# Redesigning an antibody against an IF-2 N-terminal domain protein

The target is a translation initiation factor IF-2 N-terminal domain-containing protein from Thermomonosporaceae.

Target sequence: MTMRIYQLAKELDVETRVVLNTMYELGLFIRSAASSITPEEEKQIREELHVIRDKGQGSRRRLSTG

Starting antibody Fv, with heavy and light chains each numbered sequentially: VH: QVQLVQSGAEVKKPGASVKVSCKASGYIFNTKQAHWVRQAPGQGLEWMGRIVLDKGTTKYAPRLQDRVTMTRDTSTSTVYMELSSLRSEDTAVYYCARISATYGDYWGQGTTVTVSS VL: DVVMTQSPLSLPVTLGQPASISCKSSQSLNADLDFSFLNWFQQRPGQSPRRLIYETSKRASGVPDRFSGSGSGTDFTLKISRVEAEDVGVYYCMQLSFEPDTFGQGTRLEIK

All structures and binding effects here are predicted by computer, not measured in a laboratory.

## 1. Heavy CDR-H1 and CDR-H2

What do the replacements heavy N30->T, T31->S and K55->N do?

Result: They are predicted to be neutral, so the starting design remains the current lead. Heavy positions 30 and 31 only graze target E25, before and after, and heavy N55 gives up a marginal contact with target Q44.

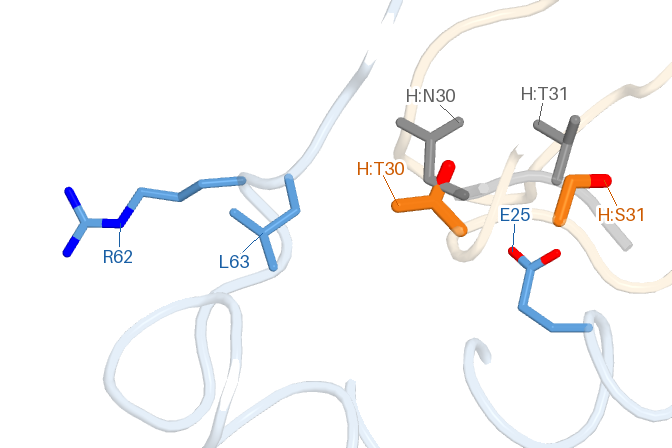
Heavy N30->T and T31->S near target E25, R62 and L63, with old side chains gray, new ones orange and target residues blue. Each close-up shows one of several predicted models, with close polar atoms joined by dashes; some don't hold up in repeat predictions, and the text doesn't count them.

## 2. Two tyrosines and an arginine

How do heavy T102->Y with light F35->Y and S97->R fare?

Result: Little change is expected, and they are not kept. Heavy Y102 trades a hydrogen bond to target N21 for bonds to target T22 and the V18 backbone. Both light replacements add contacts, but the pose shifts and heavy Q33 and A101 stop packing against target Y24, perhaps cancelling the gains.

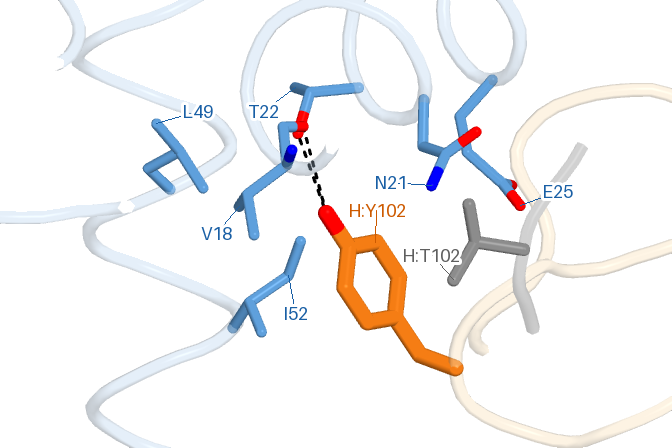
Heavy T102->Y near target V18, N21 and T22, with the old binder overlaid on the new pose.

## 3. A tryptophan and two asparagines

What about heavy Y103->W with light D32->N and Y54->N?

Result: This candidate is predicted to be deleterious. In the lead, light D32 hydrogen-bonds to the backbone of target A33 and A34, which uncharged asparagine may do less well. The new pose is too uncertain to check.

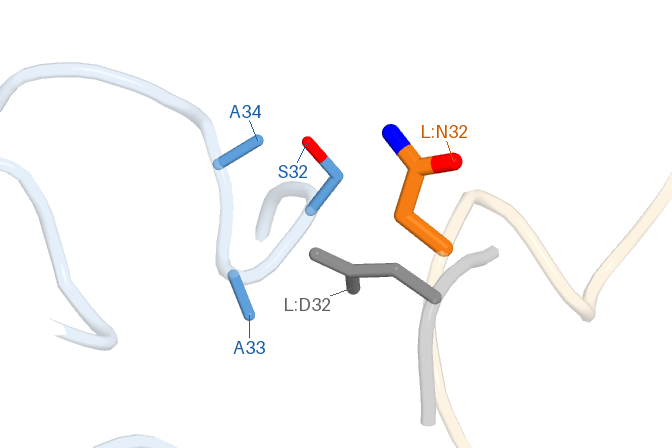
Light D32->N beside target S32, A33 and A34.

## 4. All three heavy loops

Do heavy N30->E, K32->R, R50->Q and A101->V help or hurt?

Result: They are expected to hurt. They put at risk heavy K32's salt bridge with target E48 and heavy R50's hydrogen bond to the target G27 backbone, though no reliable pose shows what follows.

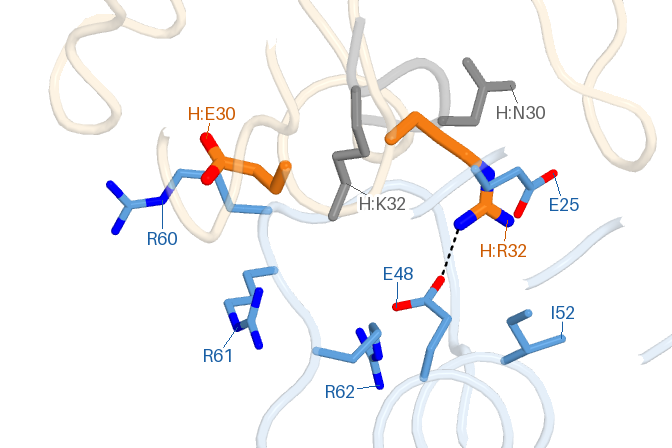
Heavy K32->R and N30->E near target E25, E48 and R62.

## 5. Aliphatic side chains

What happens with heavy T31->L, S100->V and Y103->L?

Result: The predicted effect is deleterious. The new contacts are unresolved, but valine lacks the hydroxyl that lets heavy S100 bond to E25 on a target helix, a plausible cost.

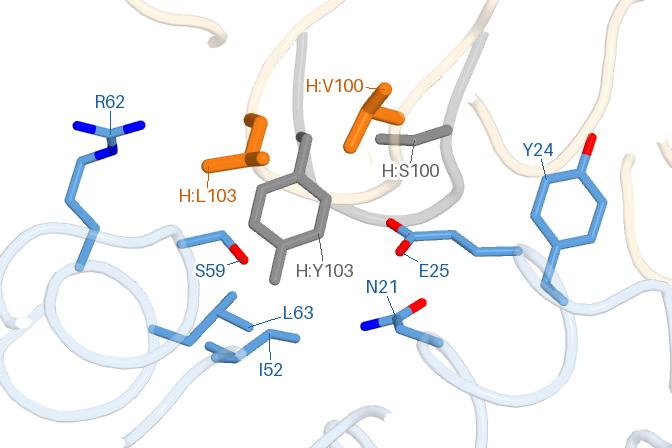
Heavy Y103->L and S100->V near target E25, I52 and S59.

## 6. Three lysines and a histidine

How do heavy R50->H and A101->K combine with light S97->K and E99->K?

Result: Together they are expected to hurt. Heavy A101 lies against target N21 and Y24, where a long, charged lysine may fit poorly. Without a dependable pose, that remains a guess.

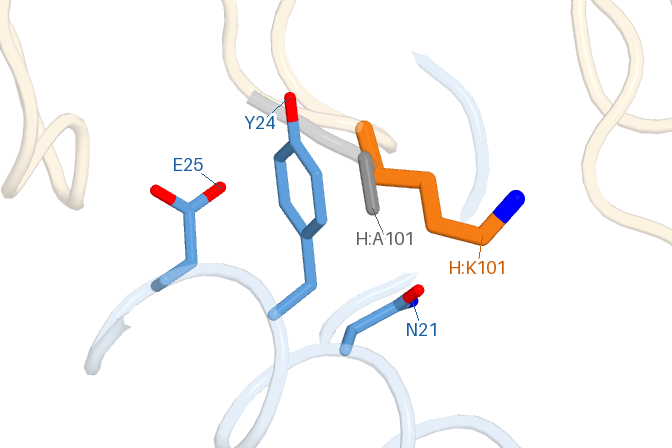
Heavy A101->K beside target N21, Y24 and E25.

## 7. Heavy CDR-H1 and CDR-H3

What follows from heavy K32->A, H35->T and S100->Y?

Result: The set is predicted to be strongly deleterious. The original residues make polar contacts with target Y24, E25 and E48. Disturbing them together may undo the grip on this patch, although the candidate cannot be placed reliably.

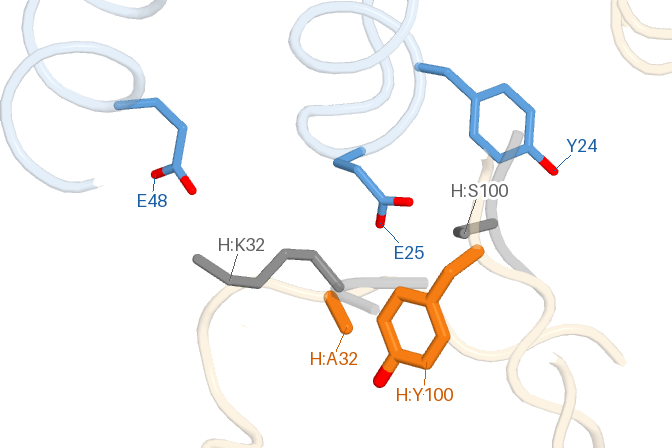
Heavy K32->A and S100->Y near target Y24, E25 and E48, with the candidate overlaid on the earlier pose.

## 8. Two replacements per chain

What comes of heavy K32->R and R50->Q with light D32->F and L96->G?

Result: They are expected to hurt badly. Phenylalanine cannot make light D32's side-chain hydrogen bonds, and glycine removes the leucine resting on target Y24. Either could matter, but the pose is uncertain.

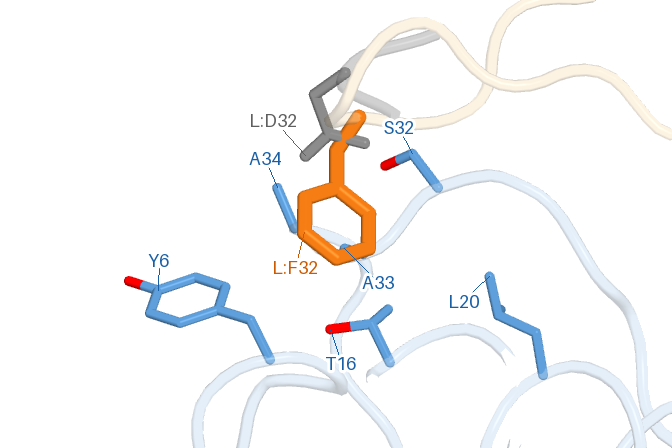
Light D32->F near target S32, A33 and A34, with the candidate overlaid on the earlier pose.

## 9. Charges in the first loops

How does the binder respond to heavy N30->H and H35->E with light D32->R?

Result: A strongly deleterious effect is predicted. No trustworthy pose emerges. Arginine would probably be a poor partner for the target backbone that light D32 bonds to, while glutamate puts a negative charge where heavy H35 meets target Y24.

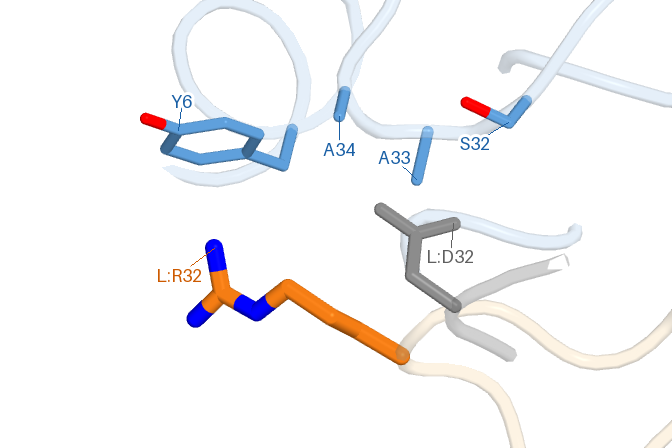
Light D32->R near target Y6, S32, A33 and A34.

## 10. Prolines in and out

What do heavy I28->T, A101->P and G104->P with light P100->G do?

Result: They are predicted to be beneficial, and this candidate becomes the current lead. Heavy P101 keeps alanine's packing against target N21 and Y24 and adds E25, while heavy P104 brushes target T65. The other two positions make no lasting contact.

As the pose shifts, light F98 gains target L20 and M23, though heavy H35 and R50 lose their hydrogen bonds. The prolines may stiffen CDR-H3 in a useful shape, but no replacement is tested alone.

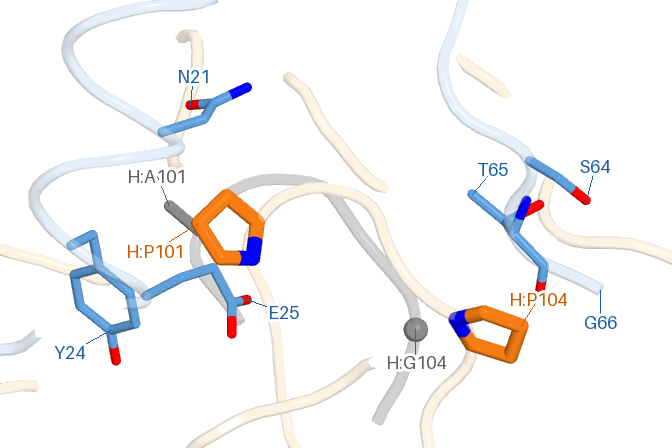
Heavy A101->P and G104->P near target N21, Y24, E25 and T65.

## 11. The light chain alone

Do light Y54->H, S97->I and F98->M help or hurt?

Result: They are expected to hurt. Light F98 nestles among target L20, M23, Y24, L28, F29 and I30, whereas methionine only skims the last two. A broad, rigid ring probably fills this hydrophobic patch better.

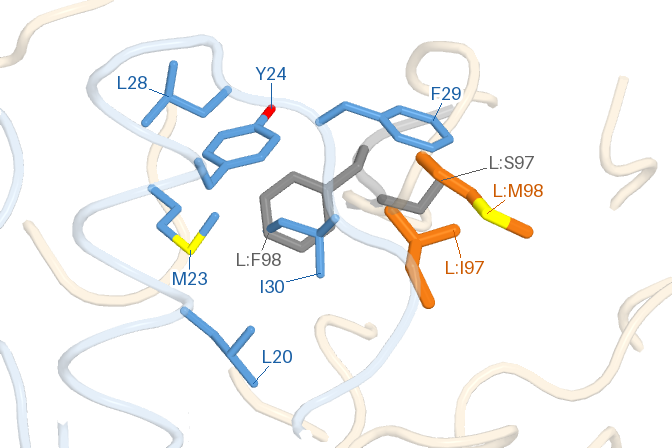
Light F98->M and S97->I near target L20, M23, Y24, F29 and I30.

## 12. Two alanines and an isoleucine

How do heavy Q33->A, V52->A and T102->I fare?

Result: They are expected to help and are carried into the current lead. Heavy T102 packs only against target N21. In a shifted pose, isoleucine also reaches target R17, V18 and T65, and its backbone bonds to that of G66.

Heavy A33 swaps a hydrogen bond to the target Y24 backbone for packing against E25, and heavy A52 retains target L26. Smaller side chains here and more nonpolar surface in CDR-H3 may jointly improve the fit.

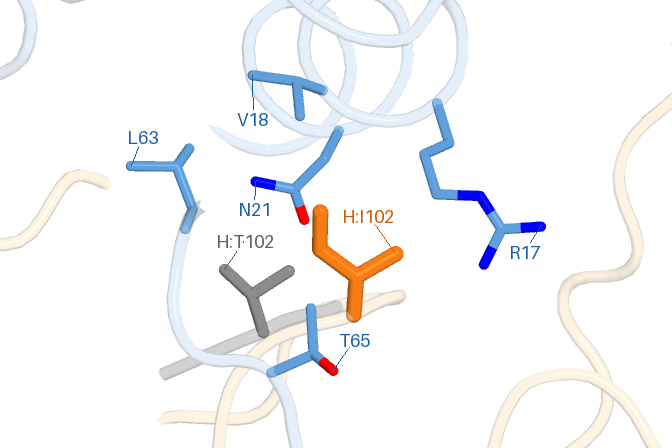
Heavy T102->I among target R17, V18, N21 and T65.

## 13. Four heavy positions

What about heavy K32->Y, K55->R, I102->S and P104->A?

Result: This candidate is predicted to be deleterious. Serine hardly reaches the surface heavy I102 covers, and alanine exchanges heavy P104's packing against target T65 and G66 for a backbone hydrogen bond. Lost packing is a likely cause, though heavy position 55 also loses its salt bridge with target E40.

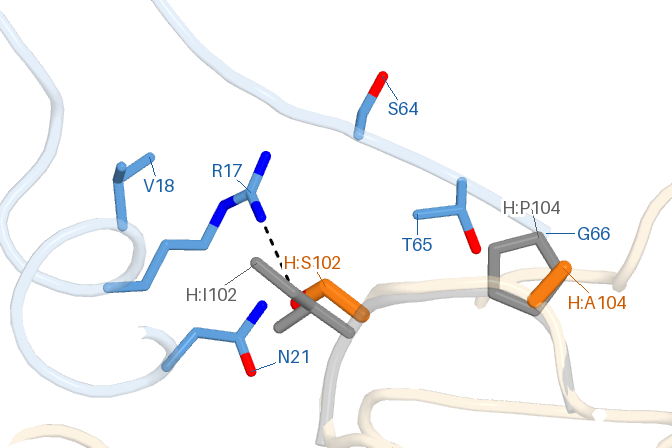
Heavy I102->S and P104->A near target V18, N21, T65 and G66.

## 14. Uncharged polar side chains

What happens with heavy F29->Q, T31->S and K55->N?

Result: The predicted effect is beneficial, making this the current lead. Heavy Q29 rests against target K55 and L63, where phenylalanine has no stable contact, and heavy S31 grazes target E25. Heavy N55 trades the salt bridge with target E40 for hydrogen bonds to target Q44 and the L26 backbone.

Two of these replacements also appear in the neutral first candidate. The difference could lie in heavy Q29 or in the since-altered pose.

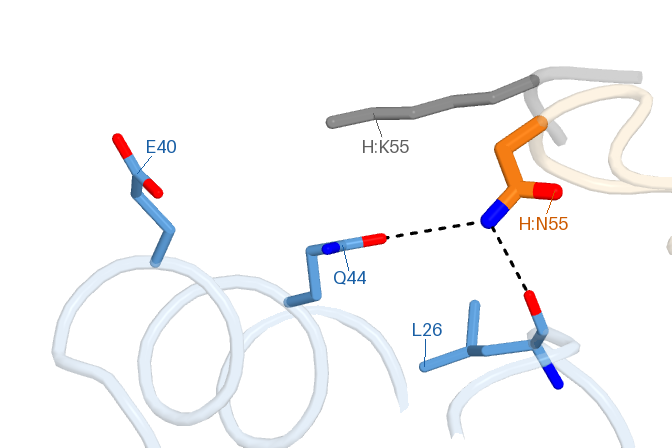
Heavy K55->N beside target L26, E40 and Q44.

## 15. Four separate loops

How do heavy H35->F and I102->Q combine with light E55->D and F98->M?

Result: They are expected to hurt considerably. Heavy Q102 makes only glancing contacts in place of isoleucine's packing and backbone bonds, and heavy A33 and R50 lose interactions with target Y24, which heavy F35 now lies against. Light D55 keeps the salt bridge to target R17 and light M98 keeps most of its patch, so the heavy replacements may matter more.

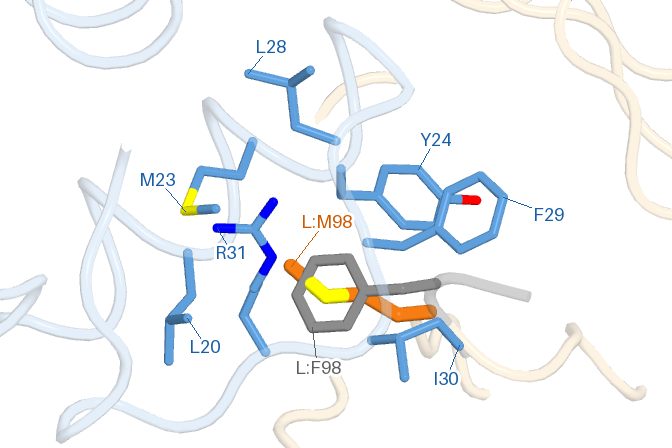
Light F98->M among target L20, M23, Y24, F29 and I30.

## 16. Both third loops

What follows from heavy Y103->R with light L96->V and F98->L?

Result: The set is predicted to be strongly deleterious. Heavy R103 gains a salt bridge with target E25 but gives up tyrosine's packing against target N21 and L63 to T65. Light V96 still meets target Y24, while light L98 leaves the hydrophobic patch for target R31. The charge pair apparently cannot make up for two aromatic rings.

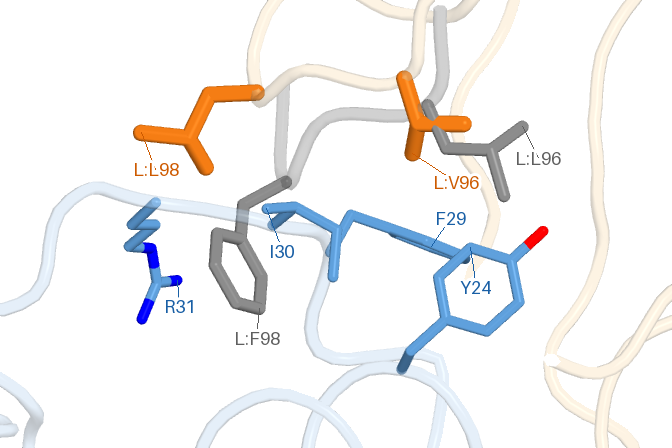
Light F98->L and L96->V near target Y24, F29 and R31, with the old binder overlaid on the new pose.

## 17. Loops and framework

What comes of heavy I102->E with light D32->H, Y54->Q and L96->S?

Result: They are expected to hurt substantially. Heavy E102 bonds to target N21 and R60 but loses V18, T65 and G66. Light Q54, in the framework, also loses target T65 and G66, suggesting that releasing the target's tail is costly. Light H32 drops its packing against target S32, while light S96 still touches target Y24.

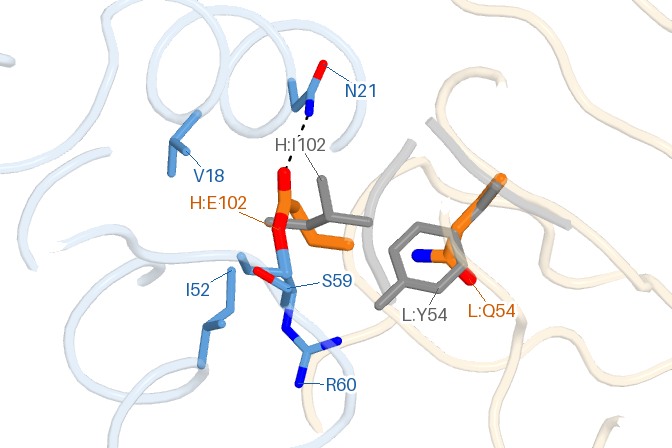
Heavy I102->E and light Y54->Q with target V18, N21 and R60, the old binder overlaid on the new pose.

## What this target wants

The best design is candidate 14, which also carries the replacements from candidates 10 and 12. It is predicted to be far better than the start, with a moderately confident interface.

Final sequence: VH: QVQLVQSGAEVKKPGASVKVSCKASGYTQNSKAAHWVRQAPGQGLEWMGRIALDNGTTKYAPRLQDRVTMTRDTSTSTVYMELSSLRSEDTAVYYCARISPIYPDYWGQGTTVTVSS VL: DVVMTQSPLSLPVTLGQPASISCKSSQSLNADLDFSFLNWFQQRPGQSPRRLIYETSKRASGVPDRFSGSGSGTDFTLKISRVEAEDVGVYYCMQLSFEGDTFGQGTRLEIK

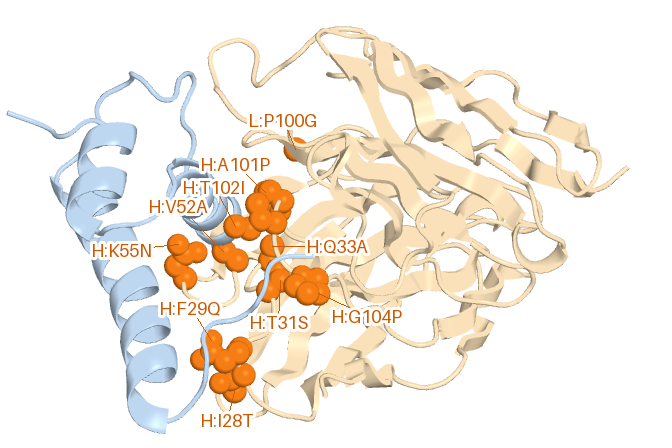
The final complex, with the target pale blue, the binder pale orange and side chains that differ from the start as orange spheres.

The predictions favor close packing around the target helix bearing N21, Y24 and E25. That means aromatic light F98 in the hydrophobic patch, light L96 against target Y24, and compact heavy A33 and P101. Nonpolar heavy I102 and P104, with tyrosines at heavy 103 and light 54, hold the target's tail around T65.

The favored polar contacts join heavy S100 to target N21 and E25, heavy R50 to target Y24, heavy N55 to target L26 and Q44, and light E55 to target R17.

The predictions disfavor nonaromatic residues at light 98, smaller ones at light 96, bulkier ones at heavy 100, and serine, glutamine or glutamate in place of heavy I102. Every candidate altering heavy K32, H35, R50 or Y103, or light D32, is also expected to hurt. Because the replacements always come in groups, each single-position preference remains an inference.